A binder for this site had to cover greasy side chains while accommodating the charged and polar groups among them. The target was a DUF2452 domain-containing protein from FCB group bacteria, and the binder a nanobody, numbered sequentially rather than by an antibody scheme. Every structure and binding outcome here came from computation, not experiment.

Target: MKKKPDNVADKPSILPYGTNVGAPAIKPNDVGVWRSEKIIKTNQYFEAKFNEIKEDYKKLIENYEWNKLVYASDFKFEPEKGKIYFLYQKKDETLFLSLIEPDMWDKIFVGAFKLDSENKWIKLEKVE

Starting nanobody: EVQLVESGGGLVQAGGSLRLSCVASGILFFSLFMAWYRQPPGNERDWVATIPDDSKQYADSVKGRFTVSRDNAKNTLYLQMNSLEPEDTATYYCWDFNPKIWGQGTLVTVSS

In the starting model, the nanobody's CDR1 lay against a helical surface around target E62, E65 and W66, while CDR3 and the framework met strand residues Q89, E93 and L95. Each design was built from, and compared with, the best so far, called the working design.

## Design 1: D53E

D53E lengthened a CDR2 acid that grazed target K123. On this prediction, the swap would weaken binding. No reliable pose emerged, so any reason is tentative, but the extra methylene may have misplaced the charge.

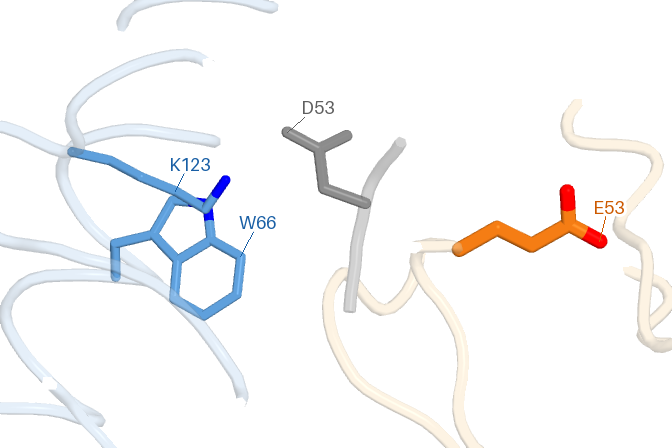
D53E near target W66 and K123, with the old side chain gray, the new one orange and target residues blue. Each close-up shows one of several predicted models, with close polar atoms joined by dashes; only those that persist from model to model count as bonds in the text.

## Design 2: Q57S

Q57S shortened a CDR2 residue that brushed target I108 and F109. The variant was predicted to perform worse than the working design. Its placement was uncertain; serine may have been too short to reach that loop.

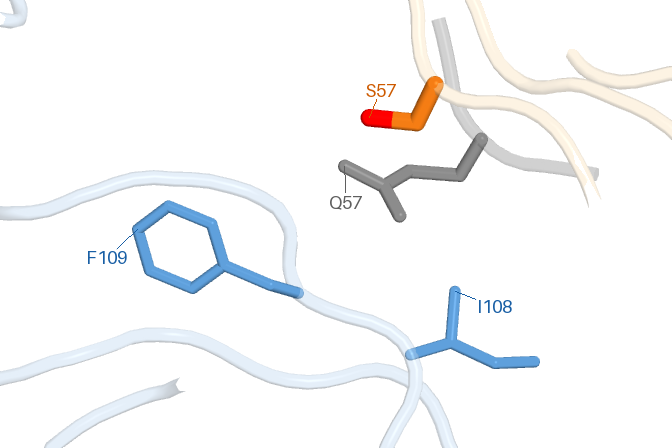
Q57S near target I108 and F109.

## Design 3: F30W+F33Y+F97L

Three phenylalanines changed together. In CDR1, F30 had rested on target I61 and E62, and F33 on W66, L69, L95 and V110; in CDR3, F97 had met Q89, E93 and L95. Modelled binding moved downward. No dependable pose remained, and no single swap could be blamed.

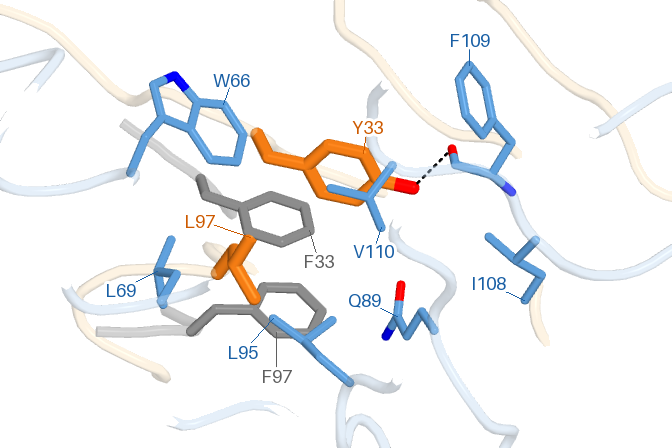
F33Y+F97L amid target W66, L69, Q89, L95 and V110.

## Design 4: F97Y

F97Y added a hydroxyl to the ring lying against target Q89, E93 and L95. Binding was predicted to weaken. The model could not place this variant with confidence; perhaps the spot had no room or partner for the hydroxyl.

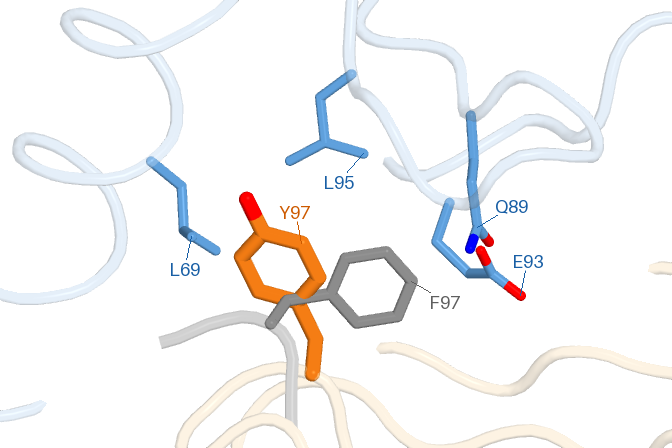
F97Y near target L69, Q89, E93 and L95.

## Design 5: T50I

T50I replaced a CDR2 residue that hydrogen-bonded to target Q89. The variant fell short of the working design in the prediction. Its pose was unresolved, but isoleucine has no hydroxyl and could not have made that side-chain bond.

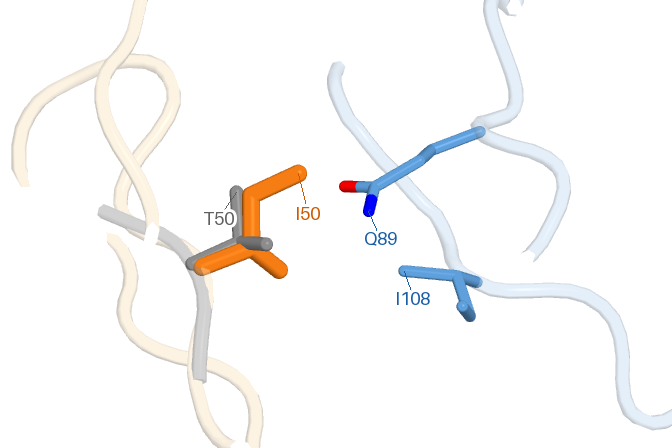
T50I near target Q89 and I108.

## Design 6: L28V

L28V trimmed a CDR1 residue with no lasting target contact. Per the model, binding moved upward, and this became the working design. V28 also stayed clear of the target, but framework Y37 gained a hydrogen bond to the backbone of target E93. The benefit was presumably indirect, perhaps through the shape of CDR1.

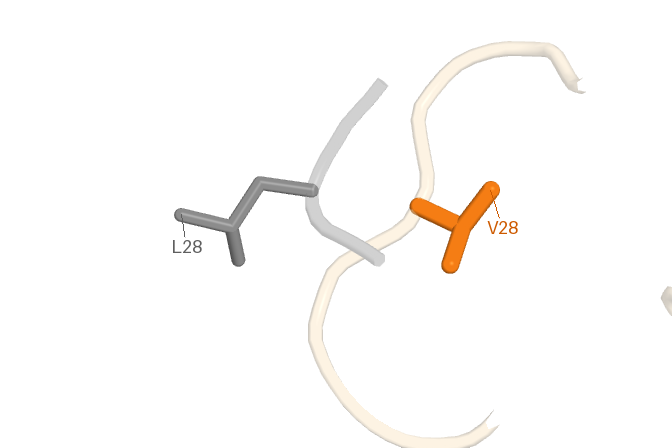
L28V, with no target residue close enough to draw.

## Design 7: W95F

W95F shrank a CDR3 ring that leaned on target E93. On this prediction, binding would be weaker. F95 still met E93, but binder F33 lost target W66 and binder P52 lost V110. The larger ring may have helped seat the surrounding loops.

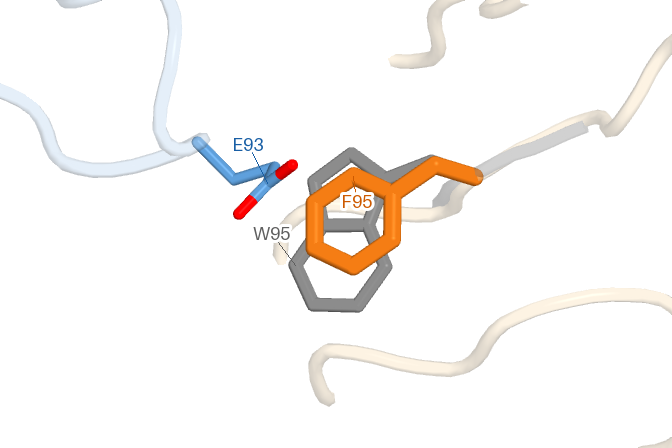
W95F beside target E93.

## Design 8: F29Y

F29Y added a hydroxyl to a CDR1 ring that skimmed target Y57. The variant performed worse than the working design in the model. Y29 settled against target I61, and binder L32 reached E65. Binder D53 drew near target E62, a possible source of repulsion, although binder D60 moved away from a similar pairing with target D106.

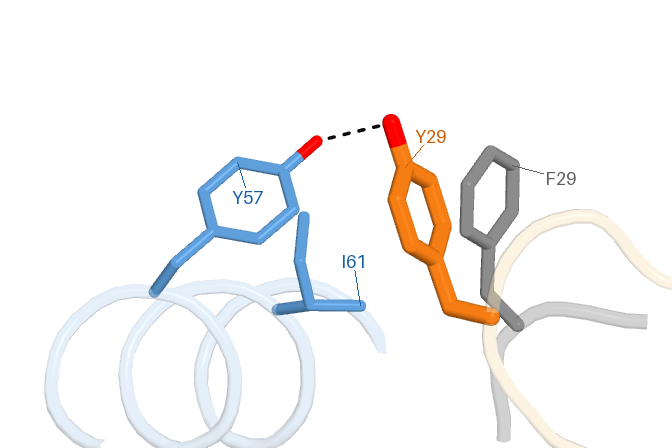
F29Y near target Y57 and I61.

## Design 9: P99R

P99R changed a CDR3 residue that made no consistent contact with the target. Predicted binding rose, and the swap joined L28V in the working design. R99 found no steady partner either, so the contacts did not explain the gain.

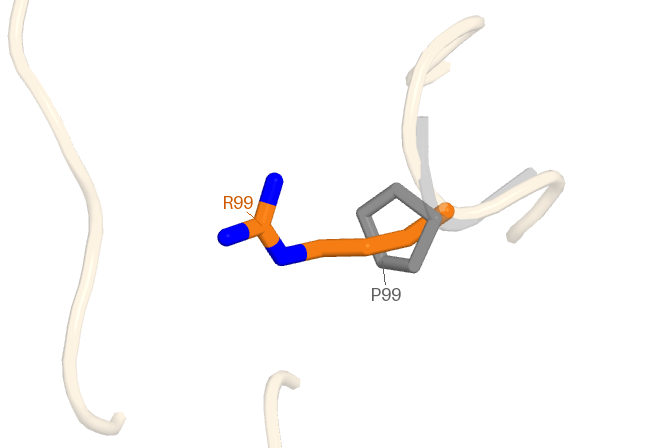
P99R, with no target residue within drawing range.

## Design 10: F29Y

F29Y returned, now alongside R99, with F29 still only grazing target Y57. The swap was predicted to weaken binding. Y29 met target I61 and E65, while binder L32 touched E62 and made a backbone hydrogen bond to E65. Binder Q57 traded its contact with target I108 for a bond to the F109 backbone. These contacts gave no clear reason for the decline.

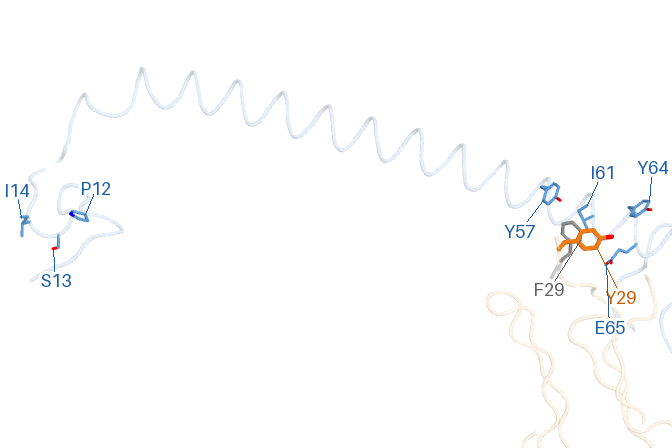
F29Y near target Y57, I61, Y64 and E65.

## Design 11: D53S

D53S removed a charge that by now formed a salt bridge with target K123. The variant was expected to bind less well than the working design. S53 only brushed target W66; binder D54 took over the bridge, and binder P52 lost target V110. Since glutamate had also fallen short, both aspartate's charge and its length probably mattered.

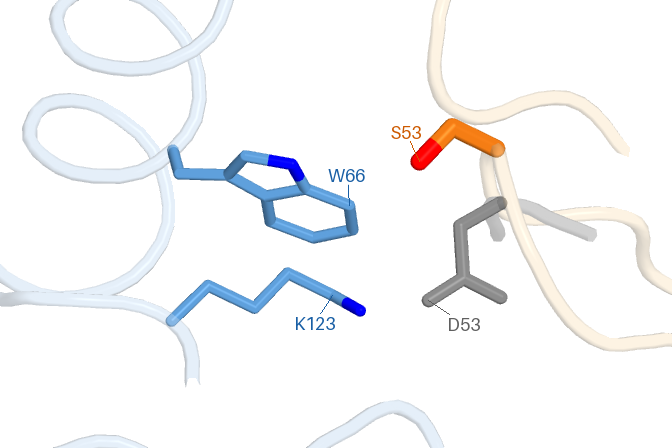
D53S near target W66 and K123.

## Design 12: F97W

F97W enlarged the ring nestled against target Q89, E93 and L95. Per the model, binding declined. W97 kept those partners and added T94, but binder Y37 lost its hydrogen bond to Q89 and its packing against E93. The indole apparently gained surface at a neighbour's expense.

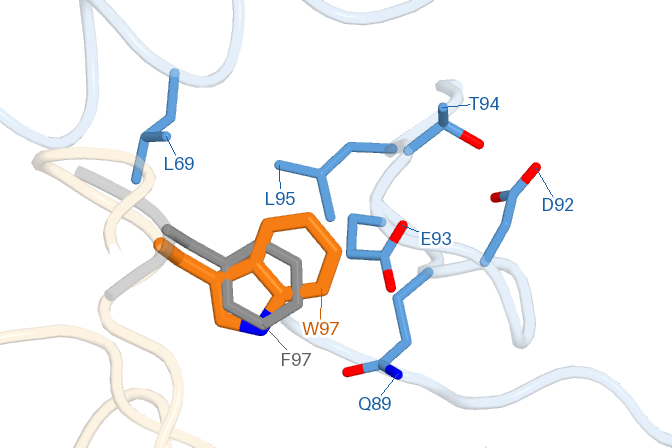
F97W near target Q89, E93, T94 and L95.

## Design 13: L32P

L32P altered a CDR1 residue that had no stable target contact in the working design. On this prediction, binding would weaken. P32 lay against target E65 and W66, and binder N98 gained contacts with E65 and L69. Proline restricts the backbone and lacks an amide hydrogen, costs that may have outweighed the added contact.

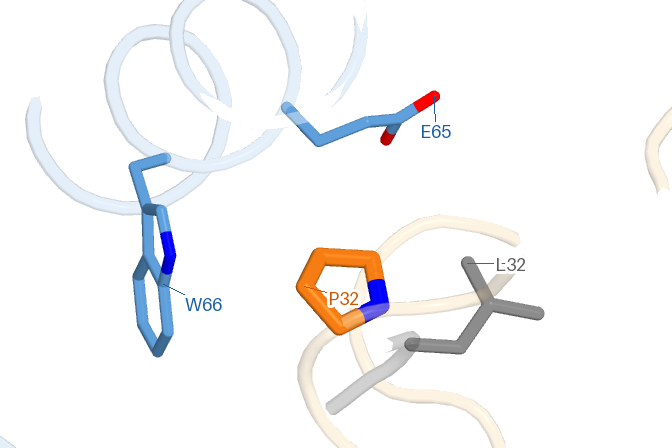
L32P beside target E65 and W66.

## Design 14: F33L

F33L put an aliphatic side chain in place of the ring touching target W66, L69, L95 and V110. The variant was predicted to perform on par with the working design and was not kept. L33 lost W66 but held the others, while binder L32 reached E65 and binder N98 reached L69. Hydrophobic bulk seemed to matter more here than aromaticity.

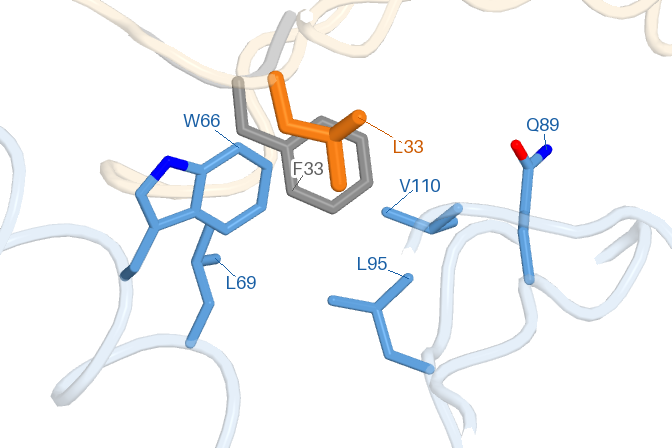
F33L amid target W66, L69, L95 and V110.

## Design 15: F97R

F97R introduced a positive charge where the ring met target Q89, E93 and L95. Modelled binding dropped sharply. No credible pose was found. Although E93 offered an opposite charge, burying arginine beside L95 was probably costly.

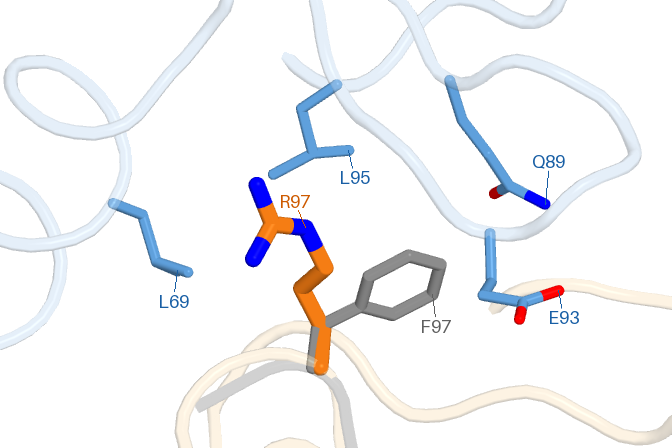
F97R near target L69, Q89, E93 and L95.

## Design 16: Q57I

Q57I replaced a polar side chain that now rested on target I108. Binding was predicted to be weaker. I57 only skimmed I108, F109 and V110, and binder T50 lost its packing against Q89 as binder W47 moved in. Like serine, isoleucine may have lacked glutamine's reach.

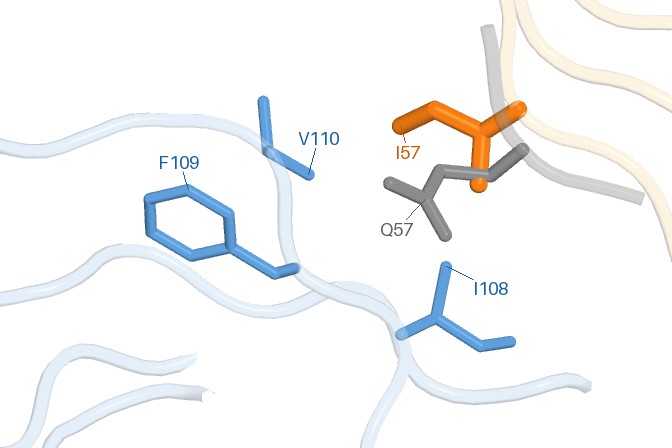
Q57I near target I108, F109 and V110.

## Design 17: F29Y+F30S+L32P

These swaps all lay in CDR1, where F29 grazed target Y57, F30 now only brushed K58 and E62, and L32 had no steady partner. The variant performed far worse than the working design in the prediction. Y29 met target I61 and hydrogen-bonded to E65, S30 made no lasting contact, and P32 touched E65 and W66. In CDR2, P52 lost target V110 and D53 ceded K123 to D54. Proline was a suspect, having been unfavorable alone, but its share was not isolated.

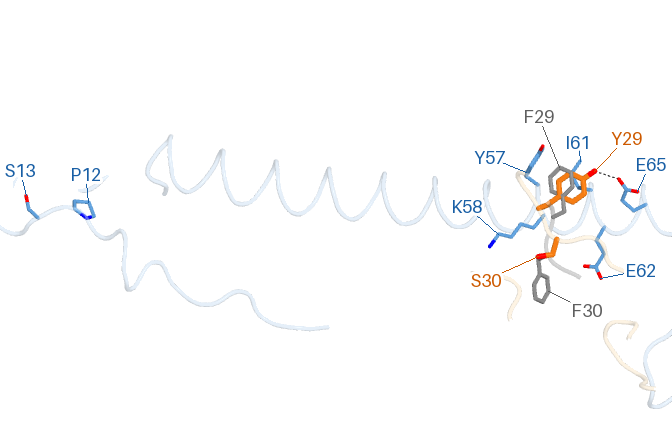
F29Y+F30S near target Y57, K58, I61, E62 and E65.

## Design 18: F29Y+F30S+T50S

The same swaps at 29 and 30, whose rings lightly touched target Y57, K58 and E62, were paired with T50S, at the threonine that contacted and hydrogen-bonded to Q89. Per the model, binding moved upward, and all three were kept. Y29 lay against target I61 and E65 and hydrogen-bonded to E65, while S30 stayed free. S50 preserved the Q89 bond, and binder L32 engaged E62, E65 and W66. A smaller residue 30 may have let CDR1 settle, but no swap could be credited individually.

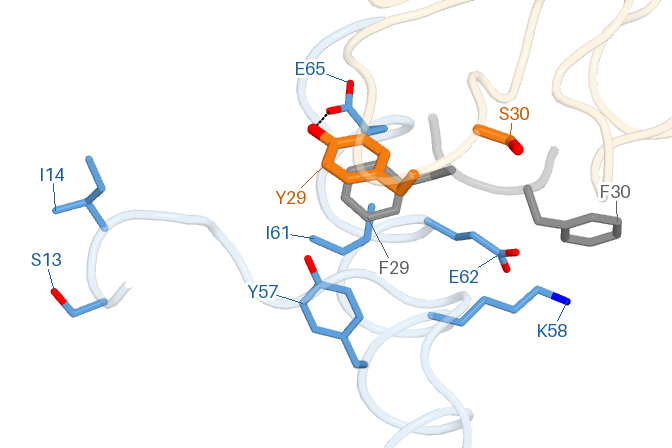
F29Y+F30S near target Y57, I61, E62 and E65.

## What the target wants

The best design overall carried L28V+F29Y+F30S+T50S+P99R. It was predicted to bind far better than the starting nanobody, with moderate confidence in its interface.

Final nanobody: EVQLVESGGGLVQAGGSLRLSCVASGIVYSSLFMAWYRQPPGNERDWVASIPDDSKQYADSVKGRFTVSRDNAKNTLYLQMNSLEPEDTATYYCWDFNRKIWGQGTLVTVSS

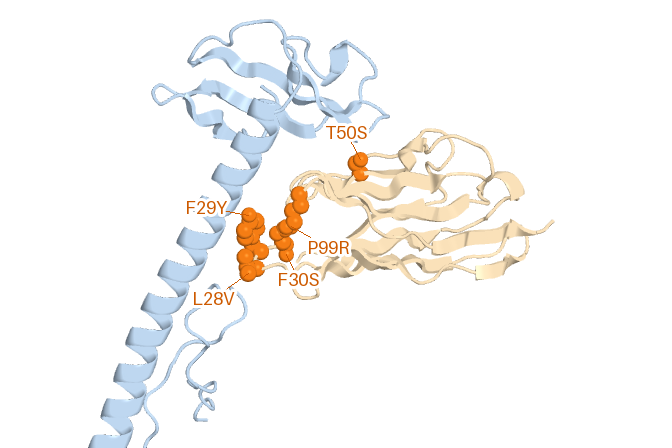
The final complex, with the target pale blue, the binder pale orange and side chains that differ from the start as orange spheres.

The predictions favored a hydrophobic centre: phenylalanine or leucine at binder position 33 against target L69, L95 and V110, and phenylalanine at 97 beside Q89, E93 and L95. Tryptophan was preferred at 95, joining binder Y37 and W102 around target E93.

Around that centre, they favored well-placed polar groups: hydroxyls at binder 37 and 50 for target Q89, aspartate at 53 for K123, and glutamine at 57 for I108 and the F109 backbone. On the helical surface, leucine suited binder position 32, while tyrosine at 29, bonded to target E65, featured in a gain only alongside serines at 30 and 50. Valine at 28 and arginine at 99 helped without steady target contact.

The predictions argued against a larger or more polar residue at 97, proline at 32, isoleucine at 50, and the replacements tried at 53 and 57. Added contact alone was a poor guide, since several designs gained some and still lost predicted binding.